# Designing a minibinder against a Parcubacteria RNA 2',3'-cyclic phosphodiesterase

The target is an RNA 2',3'-cyclic phosphodiesterase from the Parcubacteria group.

Target sequence: MEYLRLFFAIDLPFSLKEKIERKVKEIALPINARLTPKENLHLTLLFLGNVKMDDLTKVMEVGEKTFKSCEPIELCGTHISVAPNQNFSRMLWLNFKFNKELDNLKKKLEENLKAADVNFKLEERELKIHLTLARFEPQKFIFKNIDFPIHFRATEICLMESKLQKPHSVYIPFRKYVLS

Starting binder: MEKLISLREAYRLVIRVALVNERLSSKKGDRIYRELRKLKKKGKLNREAIIEVAKKLGSKKLAEAVKAVLNKFPDNSSFSKLSEEEIKKAIKN

All structures and binding outcomes here are computed predictions, with no assay behind them.

## Helices 1 and 5

R16Y+K81V is predicted to bind more weakly than the starting binder, which remains the template for further substitutions. Originally, binder R16 lies against target I172, and binder K81 grazes target Q165. The new design cannot be placed reliably, so its contacts offer no explanation.

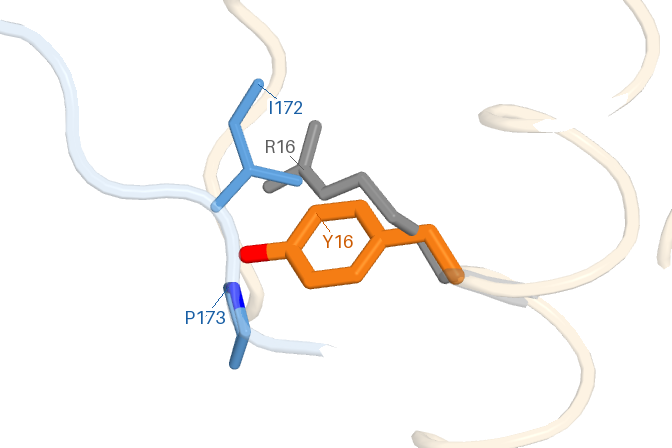
R16Y near target I172 and P173, overlaid on the earlier pose, with the old side chain gray, the new one orange and target residues blue. These views use one predicted model apiece and draw its polar contacts as dashes; the text goes by what most predictions agree on, which may be fewer bonds.

R8F+R12L also gives weaker predicted binding and is dropped. In the template, R8 forms a salt bridge with target E2 and hydrogen-bonds to the backbone of target Y3, while R12 pairs with target E161. Hydrophobic side chains can do none of this, which may be why no dependable pose emerges.

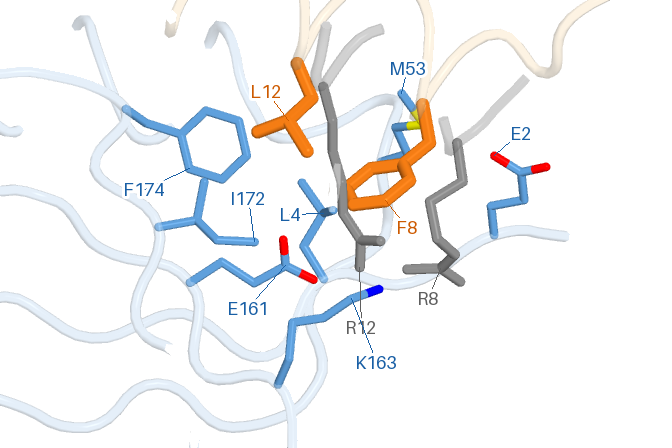
R8F+R12L with target E2, L4, M53, E161, K163, I172 and F174.

With S78D+S80F, predicted binding is about the same, so the template stays. Binder position 78 has no lasting target contact as either residue. F80 gives up the serine's hydrogen bond to target K163 and rests against K163 and I172 instead, possibly an even trade.

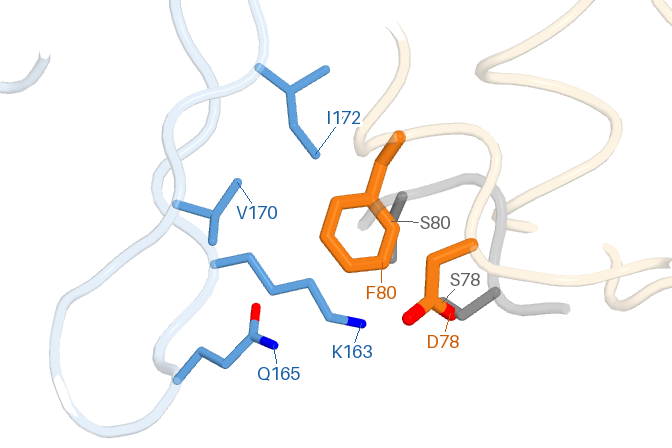
S78D+S80F with target K163, Q165, V170 and I172.

## Helix 2 and the surface around target M60 and F174

S26I+E84Q is predicted to bind far more tightly and becomes the template. Binder S26 meets only target E61, whereas isoleucine reaches M60, E61, E64 and R175. Methionine and the carbon stems of those charged residues plausibly make a good seat for a hydrophobic side chain. Q84 also brushes target P173, and binder Y33 gains a hydrogen bond to target D54. I26 looks like the main contributor, although it is not tested alone.

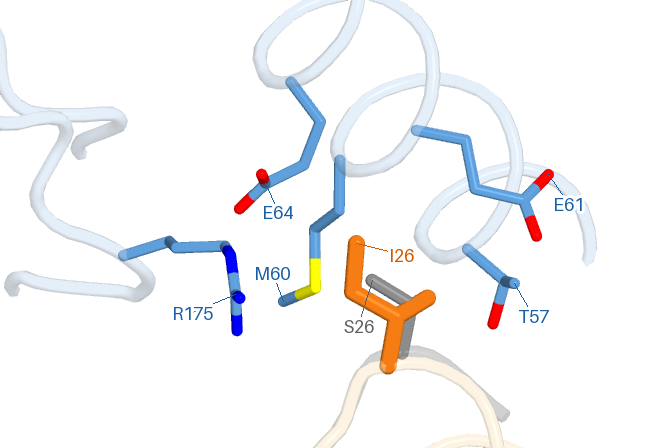
S26I with target T57, M60, E61, E64 and R175.

Next, I15A+A65G tightens predicted binding and is carried forward. Alanine keeps the isoleucine's contact with target F174, and binder position 65 stays off the interface. Binder L7 now touches target M53, and R8 adds close contact with target E2. Less bulk at 15 may let helix 1 settle closer, but an indirect effect of G65 is also possible.

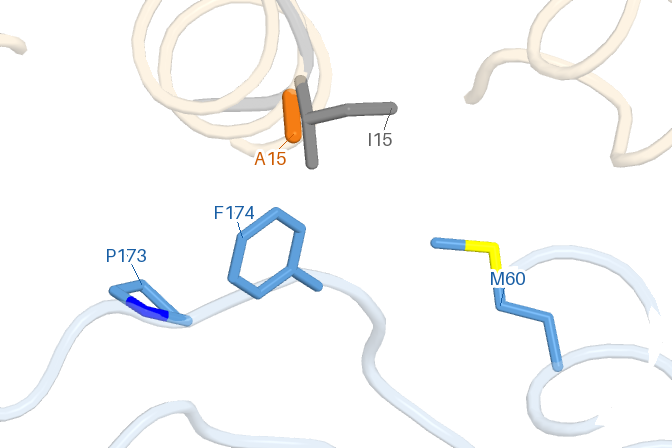
I15A with target M60, P173 and F174.

## Along helix 1 and the following loop

R16M+K81R is predicted to bind more weakly, leaving the template in place. M16 leans on target I172 just as the arginine does, and R81 skims target Q165 and K166. These similar contacts do not explain the loss.

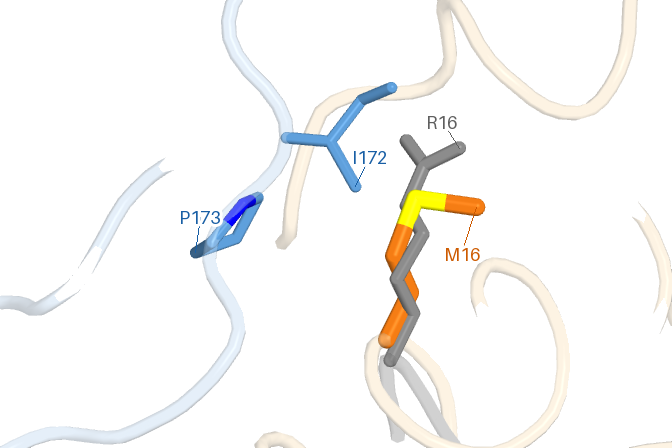
R16M with target I172 and P173.

For L7R+R8K, the prediction is tighter binding, and this design takes over as the template. R7 keeps the leucine's contacts with target E2 and M53 and adds salt bridges to E2 and D54. K8 loses the bridge to E2 but retains the hydrogen bond to the target Y3 backbone and the contacts with L4 and M53. Elsewhere, binder R37 reaches target D54 as Y33 lets go of it, and binder L19 reaches target K176. Positive charge at 7 seems well placed for this acidic patch, though the substitutions act together.

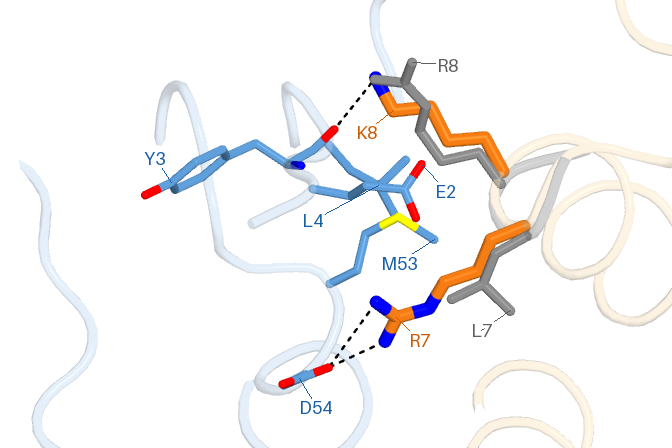
L7R+R8K with target E2, Y3, L4, M53 and D54.

L24K+N93S is predicted to bind far more weakly and is discarded. The backbone of binder L24 hydrogen-bonds to target R175, but K24 loses that bond and lies against target V178. Binder I26 also comes away from target M60 and E61, while position 93 makes no stable contact either way. Lysine has the same backbone groups as leucine, so the lost bond suggests that the loop has shifted.

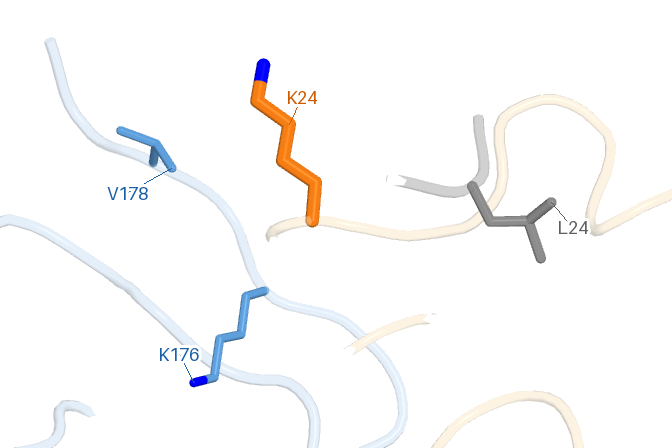
L24K with target K176 and V178, the old binder overlaid on the new pose.

Predicted binding also falls sharply with L24K+K81R, so the template holds. Again the backbone bond to target R175 disappears, and binder I26 leaves target M60. K24 only grazes target V178, and R81 drifts from target Q165. Similar damage with different partner substitutions points to L24K, perhaps because leucine helps position the loop and the start of helix 2.

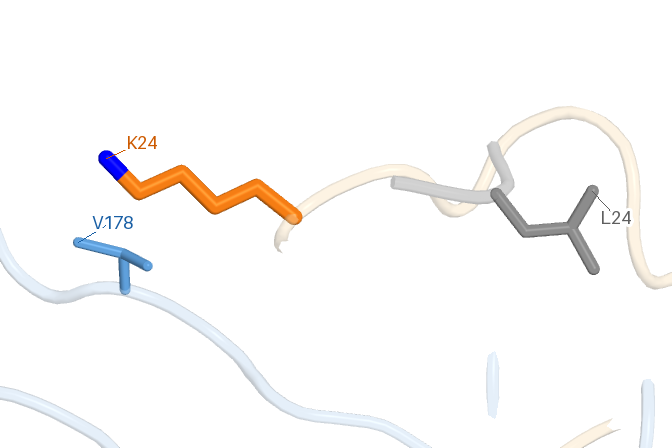
L24K with target V178, the old binder overlaid on the new pose.

## Around target E161, K163 and T57

R12L+S80M is set aside, with much weaker predicted binding. Binder R12 bridges to target E161 and covers I172 and F174, but leucine keeps only F174. M80 loses the serine's hydrogen bond to target K163. Binder K8 picks up E161, and R12's potentially repulsive approach to K163 is gone, yet these apparently fail to compensate. Since the earlier design with S80F tolerates losing that hydrogen bond, R12L is the likelier cause.

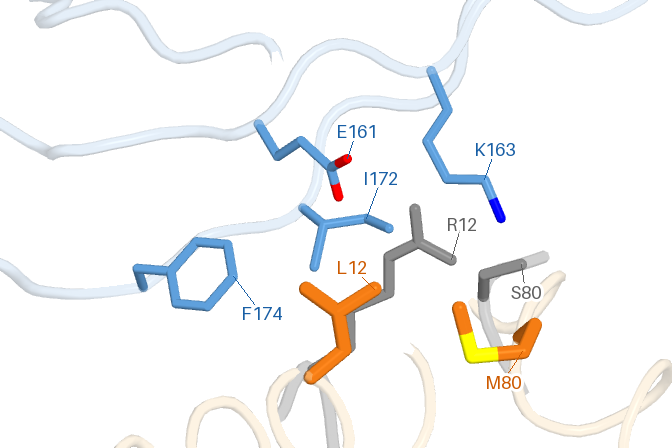
R12L+S80M with target E161, K163, I172 and F174.

R23H+D30E leaves predicted binding essentially unchanged and is not adopted. H23 gains a hydrogen bond to target R175, where the arginine has no lasting contact. E30 still touches target T57 but loses the aspartate's hydrogen bond and comes near the negative charge of target E61. The gain and the cost may cancel.

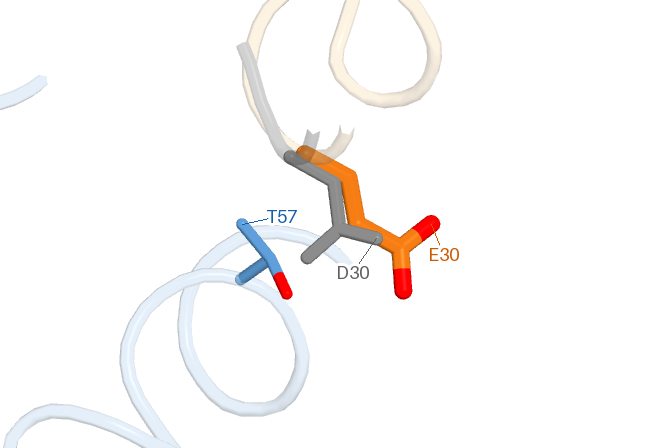
D30E with target T57.

## Across the hydrophobic middle and the acidic edge

A15T+L19F is predicted to bind more weakly and is not kept. T15 still meets target F174. Binder L19 spans target P173, F174, R175 and K176, whereas phenylalanine loses F174 and picks up C158. Binder R12 loses F174 too. The added bulk may disturb the fit around that ring, though either substitution could be responsible.

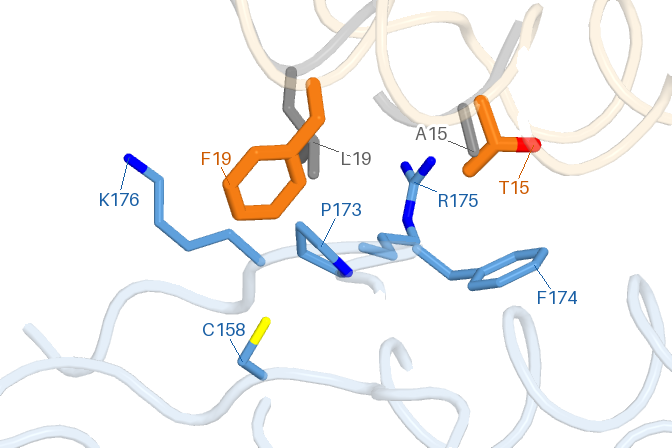
A15T+L19F with target C158, P173, F174, R175 and K176.

I26W+S80L likewise weakens predicted binding, and the template stands. Tryptophan keeps target E61 and E64 but loses M60 and R175, suggesting that it is too large for the isoleucine's seat. Binder L19 also loses target F174. L80 sits loosely by target K163 and V170, without the serine's hydrogen bond.

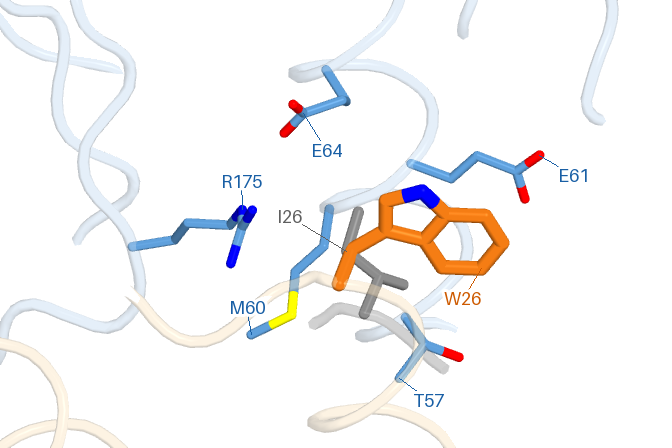
I26W with target T57, M60, E61, E64 and R175.

L19V+D30N is predicted to bind more weakly and is also left behind. The shorter valine holds target P173 and K176 but no longer reaches F174 or R175. N30 switches its hydrogen bond from target T57 to E61. Both replacements at 19 lose F174, which suggests that leucine has the shape for this spot, although neither is tested alone.

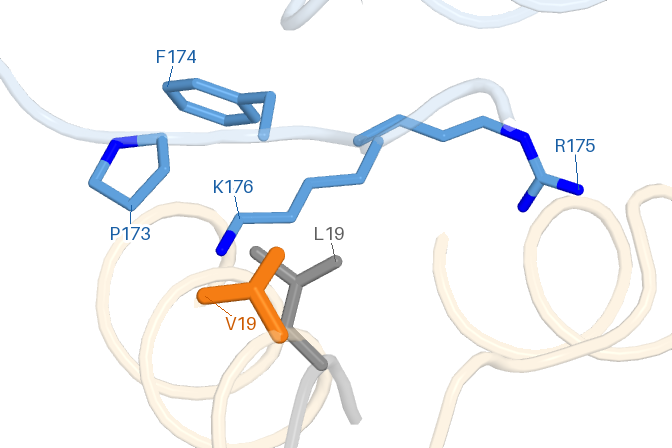
L19V with target P173, F174, R175 and K176.

With R7K+R12H, predicted binding is far weaker, so the template is unchanged. K7 keeps the salt bridge to target E2 but loses D54 and M53. H12 still covers target I172 and F174, but offers E161 a hydrogen bond in place of a salt bridge. Arginine's reach and broad charged tip probably matter at one or both positions.

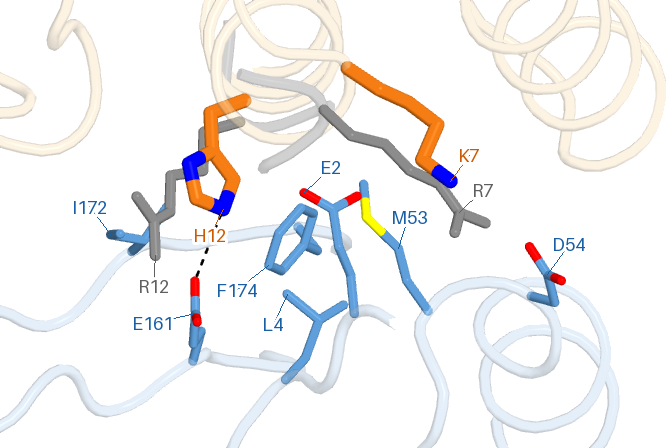
R7K+R12H with target E2, L4, M53, D54, E161, I172 and F174.

R7F+I26V is predicted to bind much more weakly and is not retained. F7 touches target M53 but cannot form salt bridges with E2 or D54, and binder R37 loses D54 as well. V26 meets the same target residues as isoleucine. The contacts therefore point toward R7F, though the smaller valine could also fill its site less well.

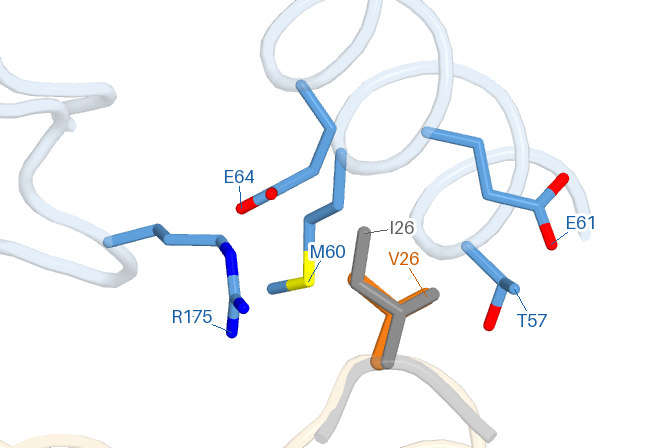
I26V with target T57, M60, E61, E64 and R175.

## What the target wants from a binder

The best design overall carries L7R+R8K+I15A+S26I+A65G+E84Q. It is predicted to bind far more tightly than the starting binder, with a confidently modelled interface.

Final binder: MEKLISRKEAYRLVARVALVNERLSIKKGDRIYRELRKLKKKGKLNREAIIEVAKKLGSKKLAEGVKAVLNKFPDNSSFSKLSQEEIKKAIKN

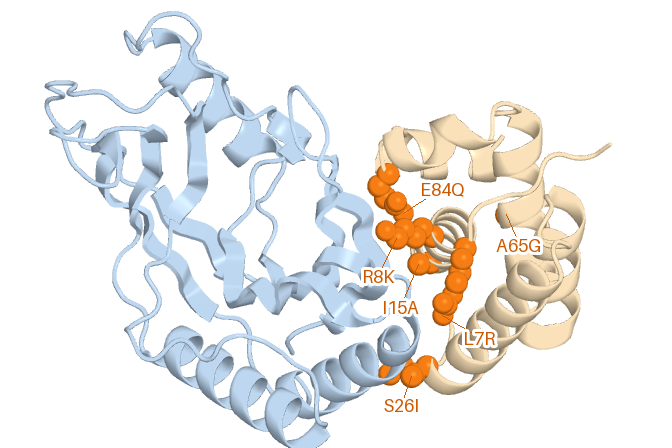
The final complex, with the target pale blue, the binder pale orange and side chains that differ from the start as orange spheres.

The predictions favor a closely fitted hydrophobic middle: a small residue at binder position 15 against target F174, leucine at 19 across P173 to K176, and isoleucine at 26 against M60 and its neighbours. Leucine at 24 appears to preserve the backbone bond to target R175.

Around that middle, they favor arginine at binder position 7 for target E2 and D54, lysine at 8 for the Y3 backbone, and arginine at 12 for E161. Binder Y11, Y33 and R37 cover the target helix from M53 to T57, though they are never varied. Binder D30 and S80 supply hydrogen bonds but show some tolerance for change.

The predictions argue most clearly against lysine at 24 and against replacing the arginines at 7 and 12. Designs that replace R16, put phenylalanine at 8, resize L19 or I26, or enlarge A15 also fare worse. Because all substitutions come in pairs, these preferences for individual positions remain inferences.